Student: Which surface does the binder cover? The target is a ricin B lectin domain-containing protein from Cutaneotrichosporon oleaginosum, and the design is a 78-residue minibinder.

Target sequence: MVAFTSILATLAVAGAADQAPALEPRAQINGRLHSALRGDLCVGLSGTSDGSKLMLKSCWDESTSVSFNDGDGLLWFNQAGRVADIPWGNYYDGQNPQLWASGPNDNQRWYRHSPASQRNGDGVSQWEWQQIKTQNGGNFCLDVHEGRAEPGAQIQIWSCAGGDSRNQAFYFA

Starting binder: EEEEEEEEEAEEAKKKYIKILREIFEKYSEFHPGDIEFIKAIFKVYDAVEKLAKEGKHEEIKKKIKELMEKYGVEVEI

The predicted pose of the binder on its target:
Amino acid sequence: MVAFTSILATLAVAGAADQAPALEPRAQINGRLHSALRGDLCVGLSGTSDGSKLMLKSCWDESTSVSFNDGDGLLWFNQAGRVADIPWGNYYDGQNPQLWASGPNDNQRWYRHSPASQRNGDGVSQWEWQQIKTQNGGNFCLDVHEGRAEPGAQIQIWSCAGGDSRNQAFYFA
Amino acid sequence: EEEEEEEEEAEEAKKKYIKILREIFEKYSEFHPGDIEFIKAIFKVYDAVEKLAKEGKHEEIKKKIKELMEKYGVEVEI
Repeated sequence: MVAFTSILATLAVAGAADQAPALEPRAQINGRLHSALRGDLCVGLSGTSDGSKLMLKSCWDESTSVSFNDGDGLLWFNQAGRVADIPWGNYYDGQNPQLWASGPNDNQRWYRHSPASQRNGDGVSQWEWQQIKTQNGGNFCLDVHEGRAEPGAQIQIWSCAGGDSRNQAFYFA
Repeated sequence: EEEEEEEEEAEEAKKKYIKILREIFEKYSEFHPGDIEFIKAIFKVYDAVEKLAKEGKHEEIKKKIKELMEKYGVEVEI
């Protein structure tokens, strides 16, 4: 009797889900969203108010602490208590995601997608690199503008690459 | 009064441990860029430092940092 409930809760806490049956609990991830361009750069914030911009920051910066739940698709920035948002629900190449209070709108929903391959390994297996895709508005991914691997580099959405763009490759850690 | 002094000491200690972690990261990543297992491990220790420093558990922090260094073959003064 006790094992049933504890087992289900344990599965929910175990982190990222595998290709498991339909009964697999939804994964919750707490950590940072590291760029494959440089592992000490993470998705962070220009500020903590609504309308602040997402940008690469040192992963040691408080703004890079995030939480993501596969079930609701919300990408929380823990310092601000707010989520990643597509302004006005306008999806296009080069659109700048923003920080915004969570709400019922579909323009705050994301999901993780592992590309079919990474052309050349950089010490990270392709199973661990993920695209962070919008759930709505078409096939768009979080993207480091021009592949600039430095603090302050703009984070945008861009049409998702087929699997060999490091600008769109991230991993939660 | 004395509580404010303890919080200030805990914050300074936390900053020192984070600086050590950044040095460990730089040394290991120089030769193993993009090692995701290492990145996961060191940032797990970082989160633990944040929590344990507030609790004044310095020996536990030092143990976690030492274990990290032993596992990845990096030496940094604590």

Tutor: Two binder helices lie across a patch made mostly of strands and loops. The target's strands contribute R32, H34, Y171 and A173, and its loops G39, D40, C59, W60 and E128. Every structure and outcome here is a computed prediction, and none is an experimental measurement. Each mutant is built on and compared with the best design so far, called the reference.

Student: Should R22K in the binder be avoided?

Tutor: No, it boosts predicted binding. Position 22, in helix 1, rests against target W60 as either arginine or lysine. The charge stays positive and the tip gets smaller, but the contacts don't explain the gain. K22 is carried forward.

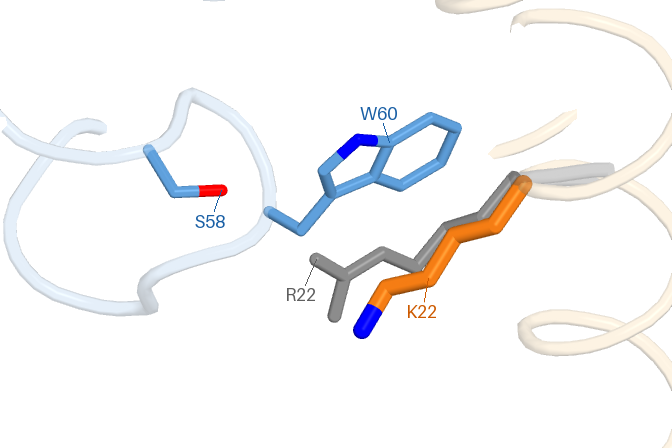
R22K is shown with target S58 and W60, with the old side chain gray, the new one orange and target residues blue. In every panel, a dashed line is a polar contact in that particular model; the text counts only contacts that most of the models share.

Student: Would the I18K and K44R mutant bind less well than the reference?

Tutor: No, it is predicted to bind better. In helix 1, I18 only grazes target W60, whereas K18 lies against it and hydrogen-bonds to its backbone. Lysine plausibly suits this spot because it has a long nonpolar stem and a hydrogen-bond donor at the tip. Position 44, in helix 2, has no stable contact before or after, though its share can't be separated. Both mutations stay.

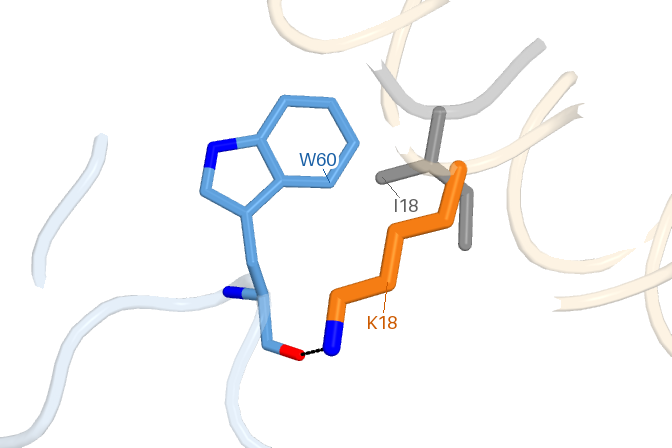
I18K is shown beside target W60.

Student: Does the mutant with R44I and E50D outperform the reference?

Tutor: No, it underperforms badly in the predictions. Neither helix 2 position touches the target steadily before or after, yet binder K18 and L21 both lose hold of target W60. Isoleucine and aspartate favor helices less than the residues they replace, so the damage may be indirect. The reference stands.

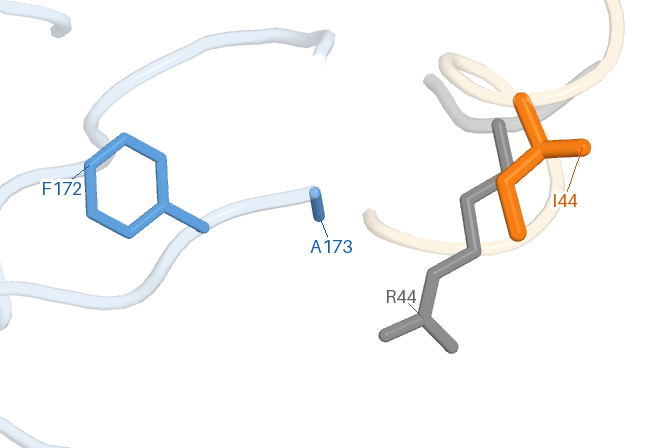
R44I is shown with target F172 and A173.

Student: Are K18H and R44K tolerated without loss of affinity?

Tutor: No, much of the predicted affinity is lost, and neither is kept. H18 gives up both the backbone hydrogen bond and the packing at target W60, and binder L21 and L42's starting equivalent, I42, lose that tryptophan too. Position 44 still has no steady partner. Histidine may lack lysine's reach, although this pair doesn't isolate it.

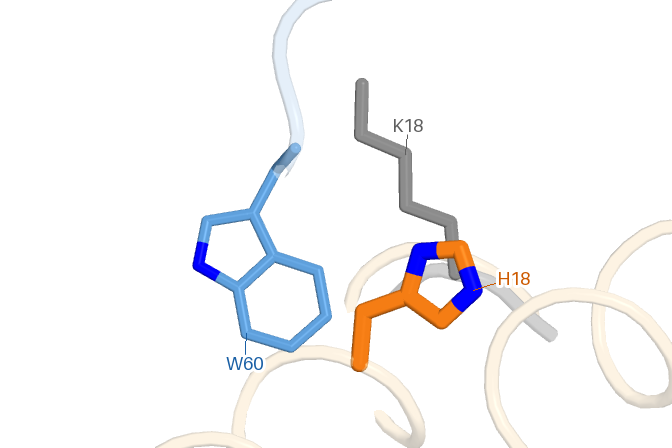
K18H is shown beside target W60.

Student: Should F43L with Y46F be avoided?

Tutor: Yes, predicted binding drops sharply. In helix 2 of the reference, F43 nestles among target R32, H34, C59 and W60, while Y46 leans on R32 and W60 and hydrogen-bonds to the W60 backbone. The mutations remove a ring at 43 and a hydroxyl at 46, and either could matter. The mutant can't be placed reliably on the target, so its contacts are unknown. Both mutations are dropped.

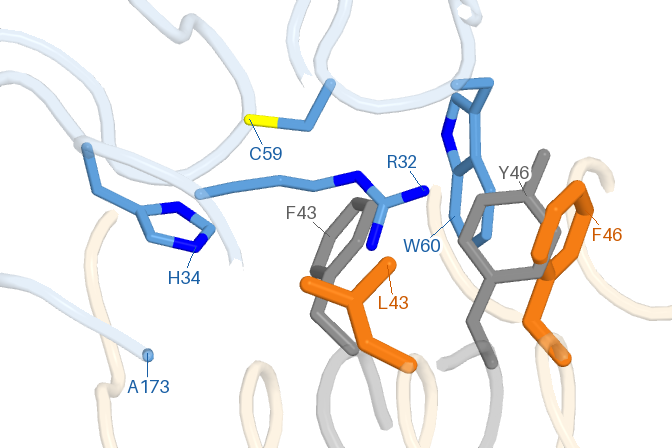
F43L and Y46F are shown with target R32, H34, C59, W60 and A173.

Student: Would a mutant carrying K40A and Y46Q bind less well?

Tutor: Yes, less well, as modelled. Q46 still meets target W60 but loses the backbone hydrogen bond and the contact with target R32. Also in helix 2, A40 only brushes target A173, where K40 sits snugly. Binder R44 picks up contact with A173, apparently too little to offset the smaller side chains. The reference is unchanged.

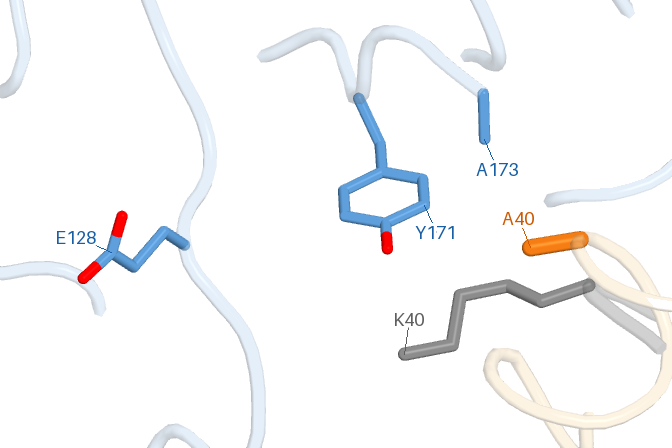
K40A is shown with target E128, Y171 and A173.

Student: Does I36E with D47T outperform the reference?

Tutor: Yes, it is predicted to. In helix 2, position 36 trades contact with target Y171 for packing and a hydrogen bond with target W127. Position 47 gives up a salt bridge to target R32, and threonine instead fits against G31 and hydrogen-bonds to the A173 backbone. Binder R44 replaces K40 against A173, and binder Y46 loses its hydrogen bond. The new contacts seem to outweigh the lost ones, and both mutations are kept without either earning sole credit.

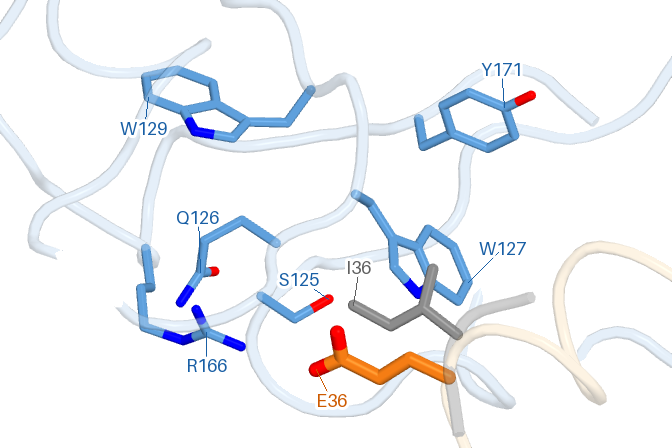
I36E is shown with target residues including W127 and Y171.

Student: Are K22R and F25L tolerated?

Tutor: No, computed affinity falls steeply. Both helix 1 positions still touch target W60. Binder R44 gains a salt bridge to target E128, while binder K40 loses contact with target W127. Arginine has already fared worse than lysine at 22, and leucine may cover the tryptophan less well than an aromatic ring does. The reference stays.

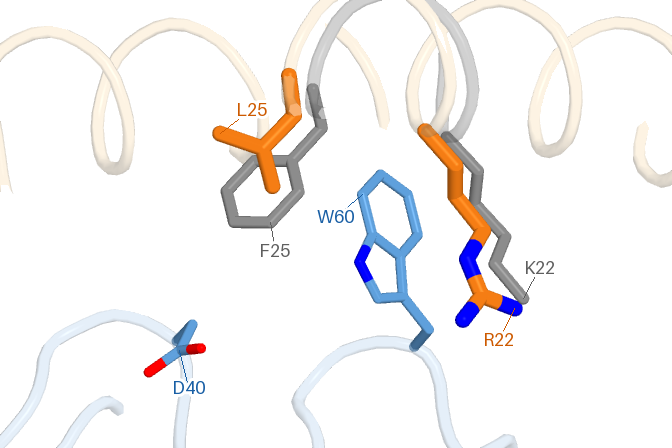
F25L and K22R are shown with target D40 and W60.

Student: Should I42L with V45T be avoided?

Tutor: No, the pair improves modelled binding and becomes the new reference. In helix 2, position 42 lies against target W60 either way, and position 45 has no lasting contact in either form. Leucine might fit the helix or the tryptophan better, but these contacts leave the gain unexplained.

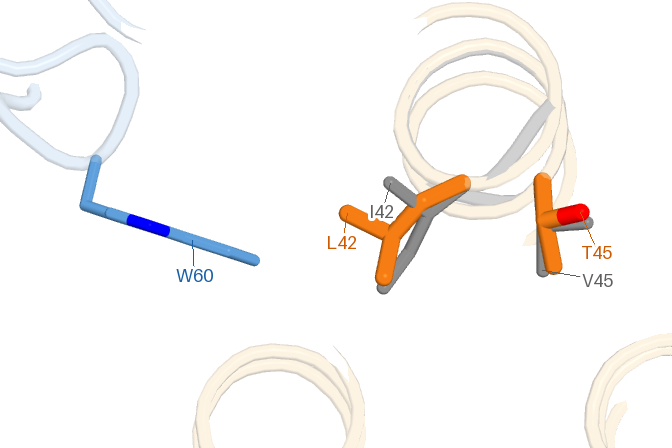
I42L and V45T are shown with target W60, with the old binder overlaid on the new pose.

Student: Would the E4D and E36S mutant bind less well?

Tutor: No, it is expected to bind about as well. Position 4, in helix 1, has no steady partner either way. In the current reference E36 no longer has one either, and S36 merely skims target V124, so the earlier bond to target W127 looks dispensable. Neither mutation is adopted.

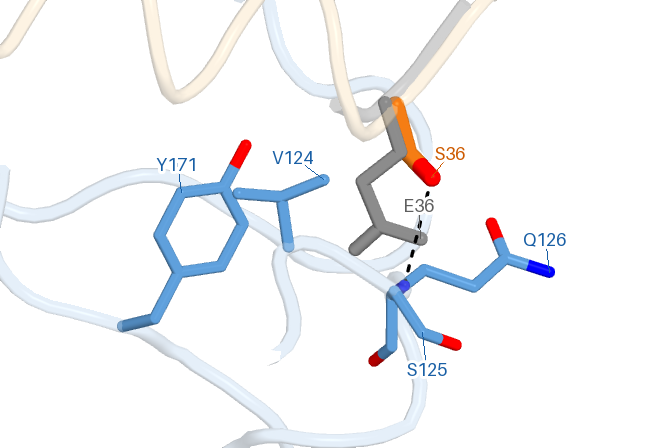
E36S is shown with target V124, S125, Q126 and Y171.

Student: Does F43L alone outperform the reference?

Tutor: No, its predicted binding is far worse, and no dependable bound arrangement emerges. This isolates binder F43. Its broad, flat ring probably fills the space among target R32, H34, C59 and W60 in a way that leucine can't, although both are hydrophobic. F43 stays.

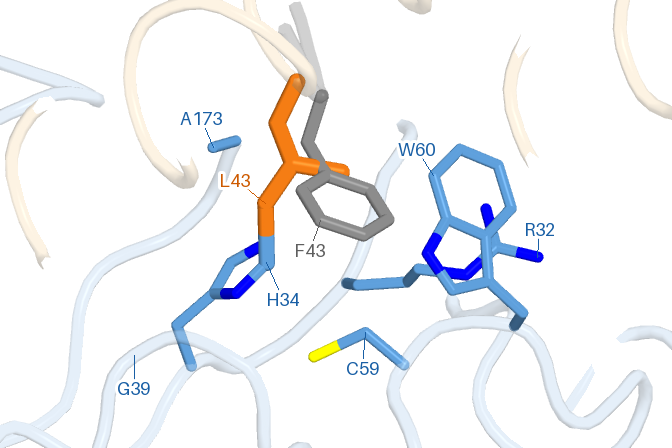
F43L is shown with target R32, H34, G39, C59, W60 and A173.

Student: Is K22M tolerated without loss of affinity?

Tutor: Yes, predicted affinity is essentially unchanged. Methionine lies along target W60 as lysine does, which suggests that a slender, flexible chain matters more here than charge. That would also fit the poorer showing of arginine, with its broad tip. The reference keeps K22.

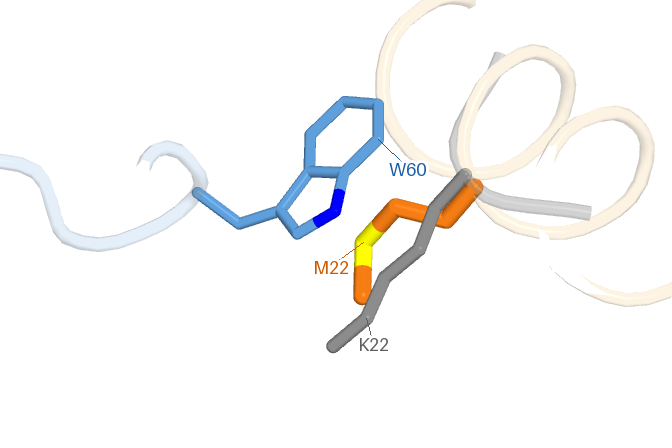
K22M is shown beside target W60.

Student: Should E8I with F25T be avoided?

Tutor: Yes, computed binding drops, so neither is kept. Position 8, in helix 1, makes no stable contact before or after. F25 presses against target D40 and W60, whereas T25 hardly reaches W60. Losing the ring is the likelier cause, in line with the earlier pair containing F25L, though neither mutant isolates position 25.

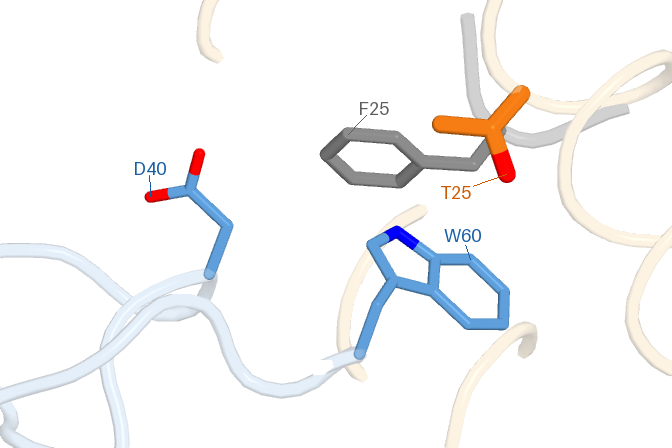
F25T is shown with target D40 and W60.

Student: Would E8N with Y46W bind less well than the reference?

Tutor: Yes, less well in the predictions. Position 8 again has no steady contact. W46 keeps target W60 but loses target R32, and a new salt bridge from binder K14 to target E62 doesn't rescue the mutant. Since both glutamine and tryptophan lose R32, tyrosine may have the shape to meet both neighbors. The reference holds.

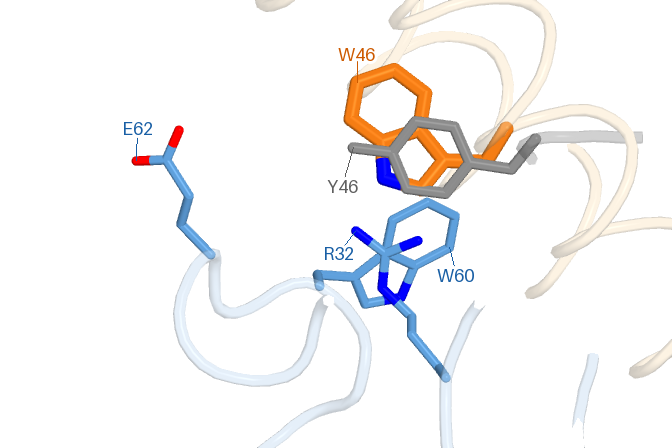
Y46W is shown with target R32, W60 and E62.

Student: Does the K40E and R44K mutant outperform the reference?

Tutor: No, it is predicted to underperform and is set aside. Position 40 touches target Y171 either way. R44 in this reference forms a salt bridge with target E128 and rests on A173, while K44 keeps only the latter contact. Lysine may be too short for the bridge, and added negative charge at 40 may be unwelcome near E128.

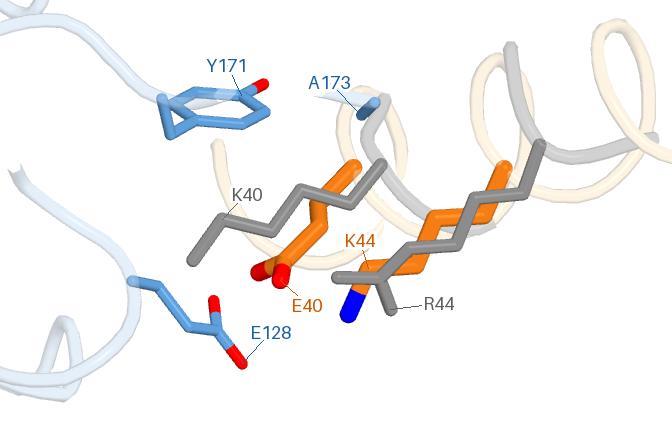
K40E and R44K are shown with target E128, Y171 and A173.

Student: Are K22Q and R44H tolerated?

Tutor: No, modelled affinity is lost, and the reference remains. Q22 preserves the contact with target W60, but H44 loses the bridge to target E128 and scarcely meets A173. Position 22 accepts uncharged methionine, so the shorter, mostly neutral histidine is the stronger suspect, though glutamine may contribute.

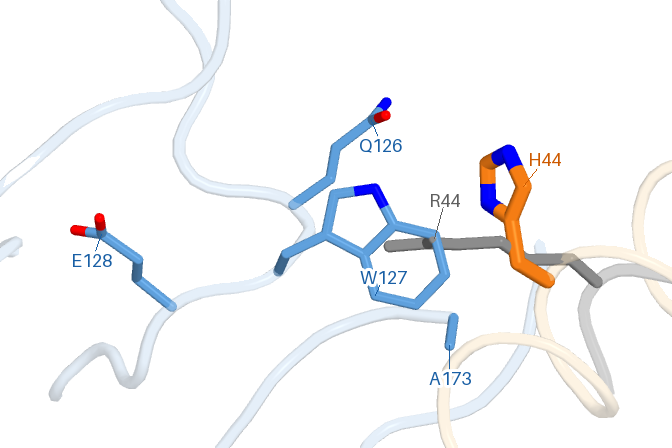
R44H is shown with target Q126, W127, E128 and A173.

Student: Which design is best overall?

Tutor: The one carrying I18K, R22K, I36E, I42L, K44R, V45T and D47T. It is predicted to bind far better than the start, and its interface is modelled with confidence.

Final binder: EEEEEEEEEAEEAKKKYKKILKEIFEKYSEFHPGDEEFIKALFRTYTAVEKLAKEGKHEEIKKKIKELMEKYGVEVEI

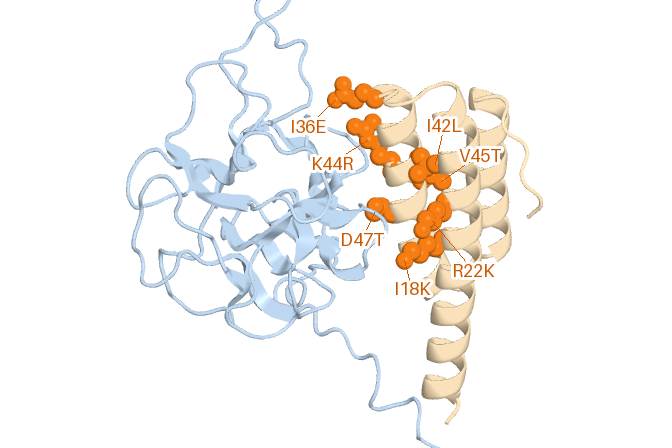
The whole final complex is shown with the target pale blue, the binder pale orange and side chains that differ from the start as orange spheres.

Student: What does this target want from a binder?

Tutor: The predictions favor surrounding target W60 from both helices, using binder K18, L21, K22, F25, L42, F43 and Y46. The clearest case is phenylalanine at 43, which also meets target R32, H34 and C59. Paired mutations support phenylalanine at 25, tyrosine at 46 and lysine at 18, which bonds to the W60 backbone and forms a salt bridge with target E62. Position 22 suits a slender chain, either lysine or methionine.

Around that core, they favor arginine at 44 to reach target E128 and threonine at 47 to meet target G31 and the A173 backbone, while binder E50 pairs with target R32. Positions 4 and 36 look more forgiving.

They argue against leucine at 43 and arginine at 22. With less certainty, because the mutations come in pairs, they also disfavor shrinking 25, replacing Y46 or R44, and placing histidine at 18, alanine or glutamate at 40, or aspartate at 50.